User: The target is a DUF3558 domain-containing protein from Pseudonocardiaceae.

Target sequence: MDGRLRRTAPLAALVAGVFLLSACGGGDAASEETSKRLPEGNDACELLEQGAAATALGVSDVEVTPSGFQCDFRAVDGFAGANVIRGQAMDAMATGEEVDLEGTPGTRLEGAGESSCGVGVTLDPDDEAQQFAVIANSDTSDDAKDPCTLSDDVAQAVLNGLPE

Starting nanobody, numbered sequentially along the chain: EVQLVESGGGLVQPGGSLRLSCAASGGNADLDHVGWFRQAPGKEREFVAAINWEFGKTAYADSVKGRFTISADNSKNTAYLQMNSLKPEDTAVYYCAKNENFRYDDWGQGTLVTVSS

Here is the predicted structure of the unmutated complex.
């Protein structure tokens, strides 16, 4: 029954054809963004690589300070930085205002001054471990980024690093 | 330099209640933003509840909603955690932490809660 039958052509072609038909519709970006998940565990430093944090903050390098469910990324030159927090610990700071992170919904977190701001991101409303927050502060220089932009950029960097 | 001291832990049977206190003193003893966390043996520290007095908001972990109530009395620089309907899974060391500069950097030493039949 099976000599060599490399009947390759029929099966490969059919599978490819059917799959292409399904993909044509393409609410592509919106559906994929809702499927992202945080890795298991409670370590916040896992959520963002040092280089990605520096890029998102617009600085040359950062010092990373782990603290369990919190991870601080702080410019080595200047005062800009961000704290990335896993879970619900910052939920009491939510303002109720929505933030759009390139199709991923977030919530504005209130900062305690003009130089800080935050965003909370819920990836799965049925799983409290599937959320994180970013609180950022700006540099004191005259060209410093807006702190809400910083928090949102760092949160986007976290999202961009997550597997699907 | 602020100092946080938890009290009110102890041994209680399942279904019982305890009230934890977190007294702040020293430097900026204001408890406008405070949270309770817990760490069970062999587990990582986890969030329990937070109160943001400035905005009048509270947050609770799902495992404690409806059973635990956080409050604060700024005239006494003291935060409280009322814990009702306690379960063996609530056994842990409970820590209060002050949220300052949008980080939980000031922590108490903890108070042990044991729920055992």
């Amino acid at each position: 029954m099976d000599g060599r039958l490399r009947r390759t052509a029929p099966l490969a072609a059919l599978v490819a054809g059917v799959f292409l038909l399904s993909a044509c519709g393409g609410g592509d970006a919106a559906s994929e963004e809702t499927s992202k998940r945080l890795p298991e565990g409670n370590d916040a430093c896992e959520l963002l690589e040092q280089g990605a944090a520096a890029t998102a903050l617009g600085v040359s390098d950062v010092e990373v300070t782990p603290s369990g469910f919190q991870c601080d990324f702080r410019a080595v030159d200047g005062f800009a930085g961000a704290n990335v927090i896993r879970g619900q610990a910052m939920d009491a700071m939510a303002t109720g205002e929505e933030v759009d992170l390139e199709g991923t919904p977030g919530t504005r977190l209130e900062g305690a001054g003009e130089s800080s701001c935050g965003v909370g991101v819920t990836l799965d409303p049925d799983d409290e471990a599937q959320q994180f927050a970013v609180i950022a502060n700006s540099d004191t220089s005259d060209d410093a980024k807006d702190p809400c932009t910083l928090s949102d950029d760092v949160a986007q960097a976290v999202l961009n690093g997550l597997p699907e | 330099e602020v100092q946080l001291v938890e009290s009110g832990g102890g041994l209680v049977q399942p279904g019982g209640s305890l009230r934890l206190s977190c007294a702040a003193s020293g430097g900026n003893a204001d408890l406008d933003h405070v949270g309770w966390f817990r760490q069970a043996p062999g587990k990582e520290r986890e969030f329990v509840a937070a109160i943001n007095w400035e905005f009048g908001k509270t947050a609770y972990a799902d495992s404690v909603k409806g059973r635990f109530t956080i409050s604060a009395d700024n005239s006494k620089n003291t935060a409280y955690l009322q814990m009702n309907s306690l379960k063996p899974e609530d056994t842990a060391v409970y820590y209060c932490a002050k949220n300052e500069n949008f980080r939980y950097d000031d922590w108490g030493q903890g108070t042990l809660v044991t729920v055992s039949s």

Expert: All structures and binding changes here are computed predictions, unconfirmed by measurement.

User: Do D32Y and W53T bring about stronger binding than the starting nanobody's?

Expert: Yes, stronger binding is predicted, so this mutant becomes the parent. Neither position, in CDR1 and CDR2 respectively, steadily touches the target before or after. The binder's Asn99 newly meets the target's Met90, but any effect of the swaps seems indirect.

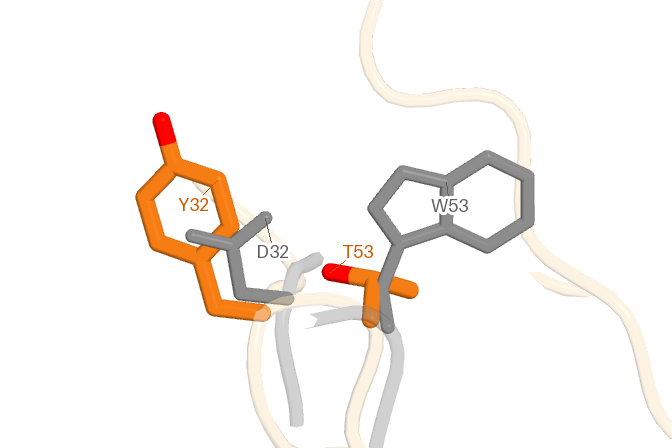
D32Y and W53T, with old side chains gray and new ones orange; target residues, blue in these close-ups, are too distant to appear. The close-ups each come from a single predicted structure, whose polar contacts are dashed; the text goes by what most predictions agree on, which may be fewer bonds.

User: True or false: with K57I and R103H, the binder no longer binds as well as the parent.

Expert: True, it is predicted to bind far less well. In CDR2, Ile57 still touches the target's Ala92 but loses lysine's hydrogen bond to the Ala94 backbone. In CDR3, His103 retains the target's Asn83 and adds Gln70, but gives up a dependable positive charge near Asp72. Either swap could be responsible.

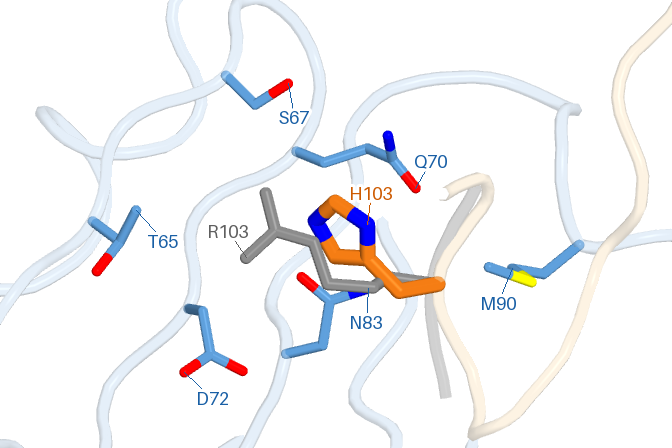
R103H near the target's Gln70, Asp72 and Asn83.

User: N52L with A59F: keep or toss, binding-wise?

Expert: Toss; predicted binding worsens sharply, and the complex cannot be modelled reliably. In the parent's CDR2, Asn52 touches the target's Ala92, while Ala59 sits against Asp91 and Ala92. A phenyl ring may not fit so close to that helix.

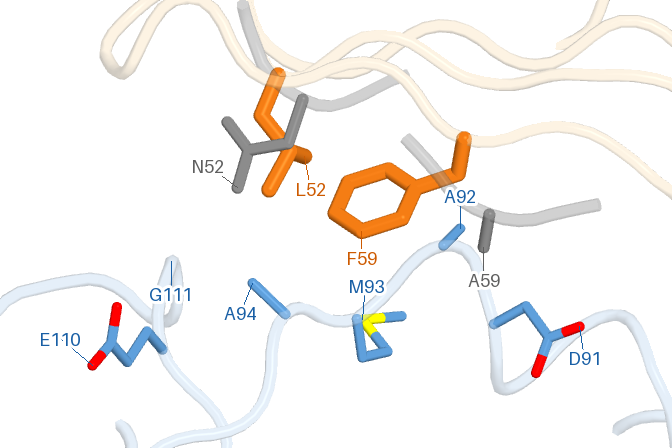
A59F and N52L beside the target's Asp91, Ala92 and Met93.

User: So if I introduce A50D and I51V, does binding go down?

Expert: Yes, it is expected to drop steeply, leaving no trustworthy binding arrangement. Both CDR2 residues only graze the target's Ala92, and Ala50 also brushes Ala89. Burying a charge beside those alanines could be costly, though the valine may contribute too.

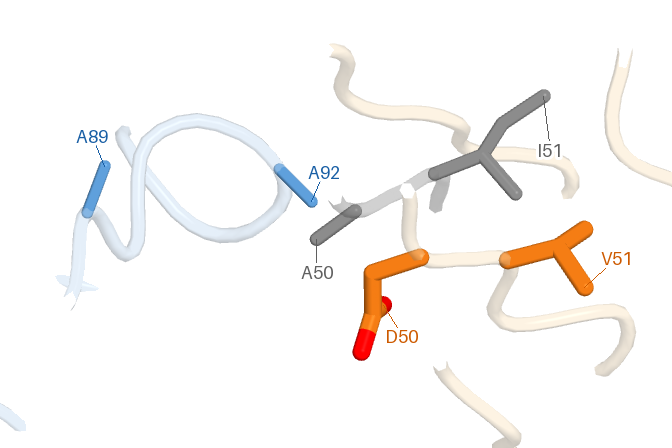
A50D and I51V near the target's Ala89 and Ala92.

User: Do A59F and R103L render the binder less effective?

Expert: Yes, far less effective by prediction, and its placement becomes uncertain. Phenylalanine may again crowd the target's Asp91 and Ala92, while leucine puts a nonpolar group where arginine meets the target's polar Asn83.

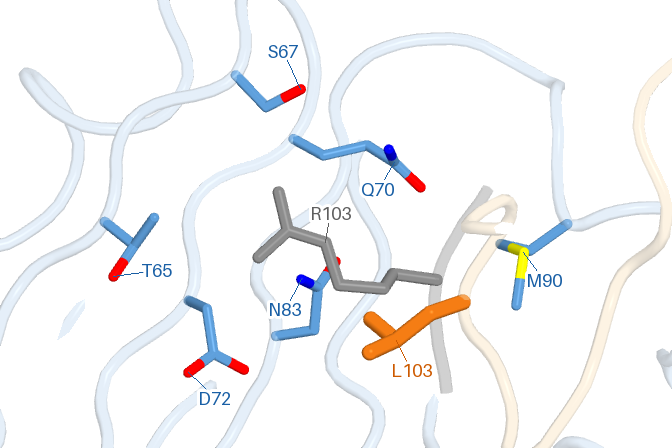
R103L near the target's Gln70, Asp72 and Asn83.

User: Say we engineered I51L and Y104H into the binder. Gain, loss, or no real change?

Expert: A large predicted loss, with no dependable model of the complex. Ile51 hardly touches the target. Tyr104 in CDR3, however, lies against the target's Phe69, Gln70, Ala89 and Met90, hydrogen-bonding to Gln70 through its own backbone and to Ala89's backbone. Histidine may be too small and polar for this largely hydrophobic patch.

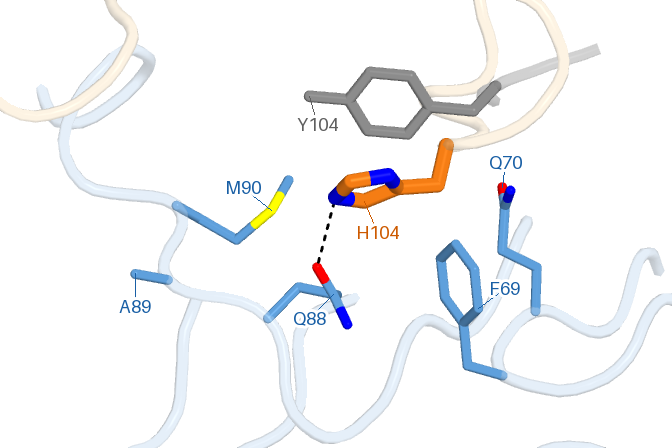
Y104H among the target's Phe69, Gln70, Ala89 and Met90.

User: Do I51E and A59Y give stronger binding than the parent's?

Expert: No, predicted binding weakens greatly, and no convincing fit emerges. Tyrosine brings another bulky ring to the target's Asp91 and Ala92. Position 51 usually faces a nanobody's core, so glutamate could also disturb the fold.

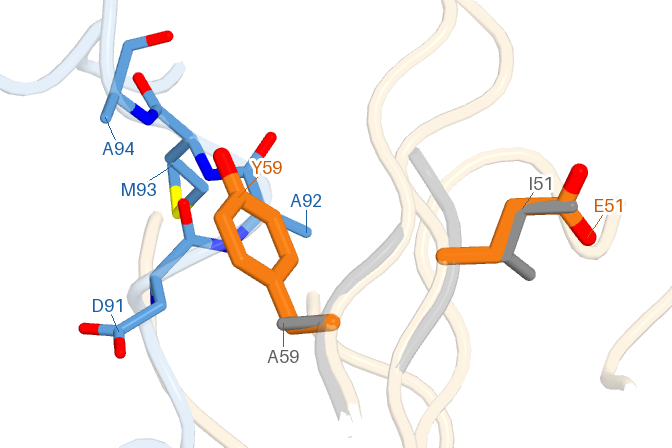
A59Y and I51E, laid onto the parent's pose, near the target's Asp91 and Ala92.

User: True or false: with F102I and Y104S, the binder falls short of the parent.

Expert: True, it falls far short in the prediction and cannot be placed with confidence. The parent's Phe102 rests against the target's Ala112, Ser116 and Ile135, and its backbone hydrogen-bonds to Asn83. Removing both CDR3 rings probably leaves too little hydrophobic surface covered.

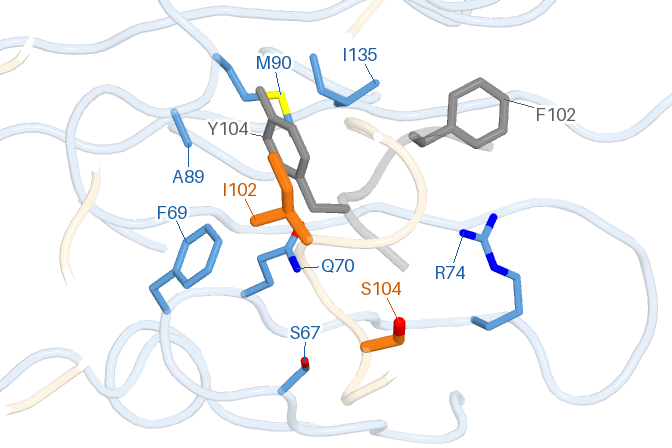
F102I and Y104S, laid onto the parent's pose, near the target's Phe69, Met90 and Ile135.

User: N52G with F102L: keep or toss?

Expert: Toss; predicted binding worsens. Gly52 only skims the target's Ala92. Leu102 retains the target's Ala112 and Ile135 and reaches Met93, Leu109 and Gly111, but loses Ser116 and the Asn83 hydrogen bond. The binder's Tyr104 also leaves the target's Phe69 and its packing with Gln70, suggesting that CDR3 shifts.

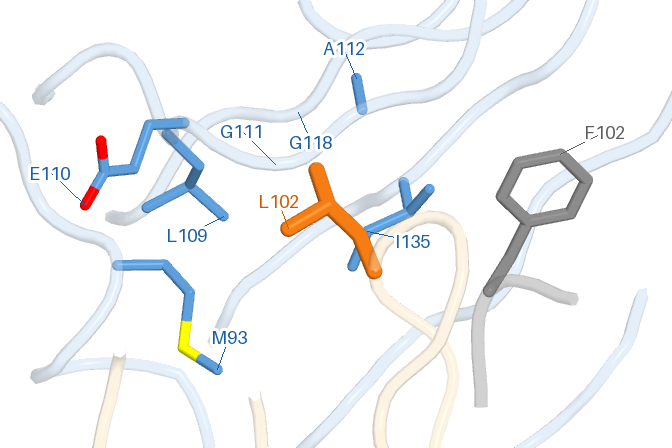
F102L near the target's Met93, Leu109, Ala112 and Ile135.

User: If I introduce F55H and F102N, does binding go down?

Expert: Yes, the computed drop is large. His55 in CDR2 keeps the target's Glu110 and adds Thr95. Asn102 touches the target's Met90 and Ile135 but loses Ala112, Ser116 and the Asn83 bond. New polar contacts elsewhere, including a salt bridge from the binder's Lys65 to the target's Glu128, apparently cannot compensate.

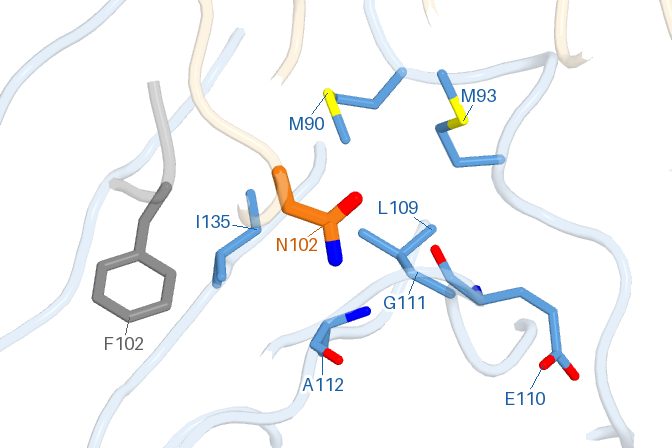
F102N near the target's Met90, Met93 and Ile135.

User: Do F102H and Y104G make the binder less effective?

Expert: Yes, much less effective in the modelling, with no reliable docking. Glycine removes the side chain covering the target's Phe69 and Met90, and may loosen the loop. Histidine offers the target's Ile135 a more polar partner than phenylalanine.

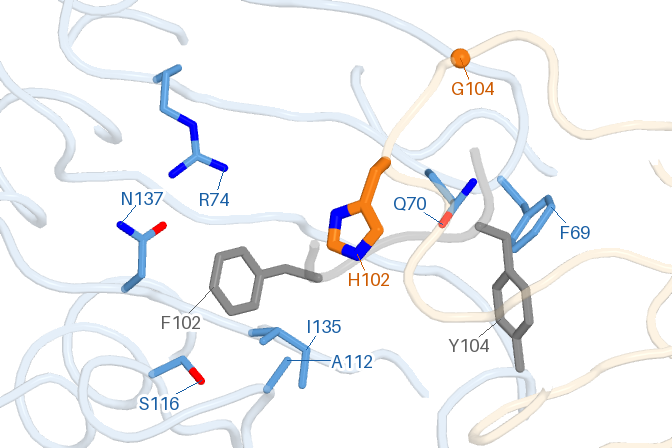
F102H and Y104G, laid onto the parent's pose, near the target's Phe69, Gln70 and Ile135.

User: Say we put in A59L and N99S. Gain, loss, or no real change?

Expert: A heavy predicted loss, and the binding geometry is unresolved. Serine in CDR3 may not reach the target's Met90 as Asn99 does. Leucine, like the rings before it, enlarges position 59, consistent with limited room beside the target's Asp91 and Ala92.

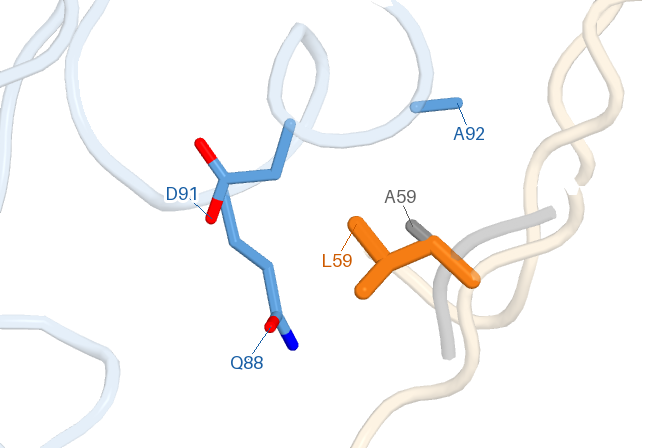
A59L beside the target's Gln88, Asp91 and Ala92.

User: Does Y104W bring about stronger binding than the parent's?

Expert: Yes, much stronger binding is predicted, making this the new parent. Tryptophan keeps the target's Phe69, Gln70, Ala89 and Met90, along with the backbone hydrogen bond to Gln70. The bond to Ala89 disappears, so broad aromatic coverage seems to matter more than tyrosine's hydroxyl. The binder's Tyr32 also gains the target's Met93, while Asn99 loses its steady contact with Met90.

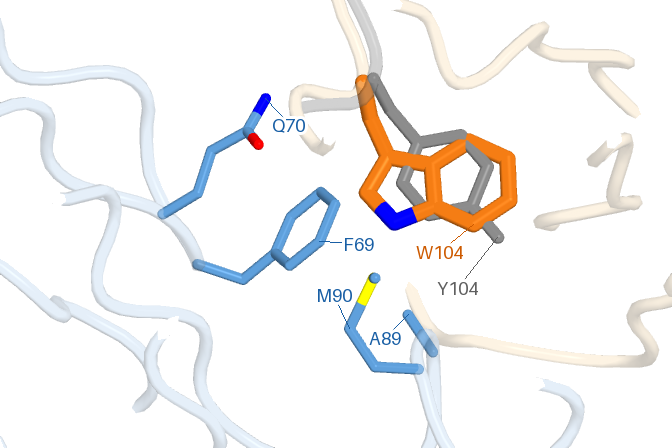
Y104W among the target's Phe69, Gln70, Ala89 and Met90.

User: True or false: with H33V and R103L, the binder no longer matches the parent.

Expert: True, it is predicted to bind far worse. His33 in CDR1 lies against the target's Met90 and Met93, and the shorter valine holds neither. In this parent, Arg103 forms a salt bridge with the target's Asp72; leucine cannot, and only brushes Gln70 and Asn83. Both losses plausibly matter.

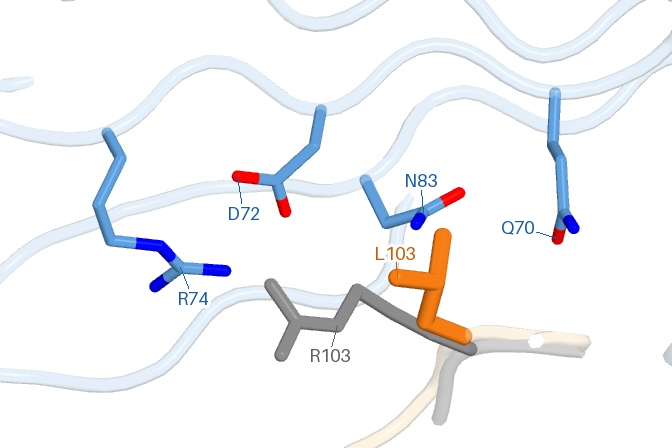
R103L near the target's Gln70, Asp72 and Asn83.

User: H33L with N99F: keep or toss?

Expert: Keep; predicted binding improves. Leu33, longer than valine, preserves contact with the target's Met90 and Met93. Where Asn99 only grazes Met90, Phe99 settles against the target's Met90, Ala112 and Ile135, taking over the latter pair from the binder's Phe102. The binder's Tyr60 loses a backbone hydrogen bond to the target's Gln88. Better hydrophobic filling is a likely explanation, though neither swap is tested alone.

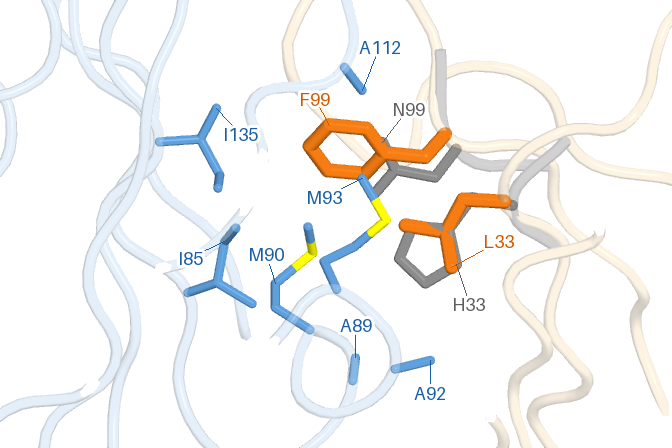
H33L and N99F near the target's Met90, Met93, Ala112 and Ile135.

User: Which design is best overall?

Expert: That mutant, carrying D32Y, H33L, W53T, N99F and Y104W. It is predicted to bind far better than the start, with a confidently modelled interface.

Final sequence: EVQLVESGGGLVQPGGSLRLSCAASGGNADLYLVGWFRQAPGKEREFVAAINTEFGKTAYADSVKGRFTISADNSKNTAYLQMNSLKPEDTAVYYCAKFENFRWDDWGQGTLVTVSS

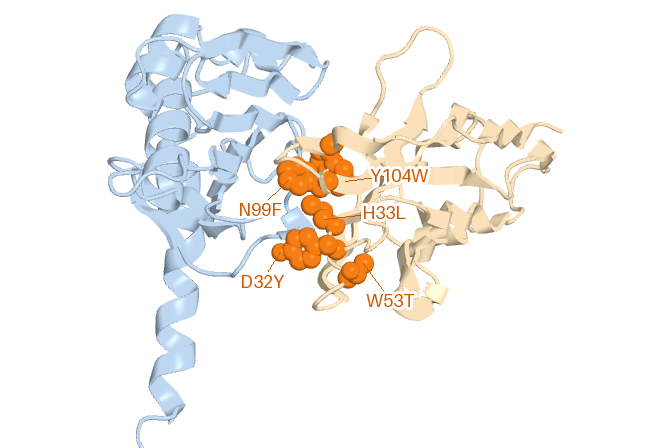
The final complex, target pale blue and binder pale orange, with changed side chains as orange spheres.

User: What does this target want from a binder?

Expert: The predictions favor hydrophobic coverage around the target's Phe69, Ala89, Met90, Met93 and Ile135. The clearest preference is a large aromatic at binder position 104, with tryptophan the best tried. Leu33 and Phe99 together extend that coverage, and framework residues Phe37, Phe47 and Trp107 support it.

Around this patch, they favor Arg103 pairing with the target's Asp72, Phe102 lying against Ser116 and Asn137 while its backbone bonds to Asn83, and Tyr32 hydrogen-bonding to Glu110. Beside the target's Ala92, they favor retaining Asn52, Lys57 and the small Ala59.

Avoid bulk at binder position 59, charge at 50 or 51, smaller residues at 102 or 104, and losing the positive charge at 103. These cautions all come from paired swaps, so each position's share of the predicted loss remains uncertain.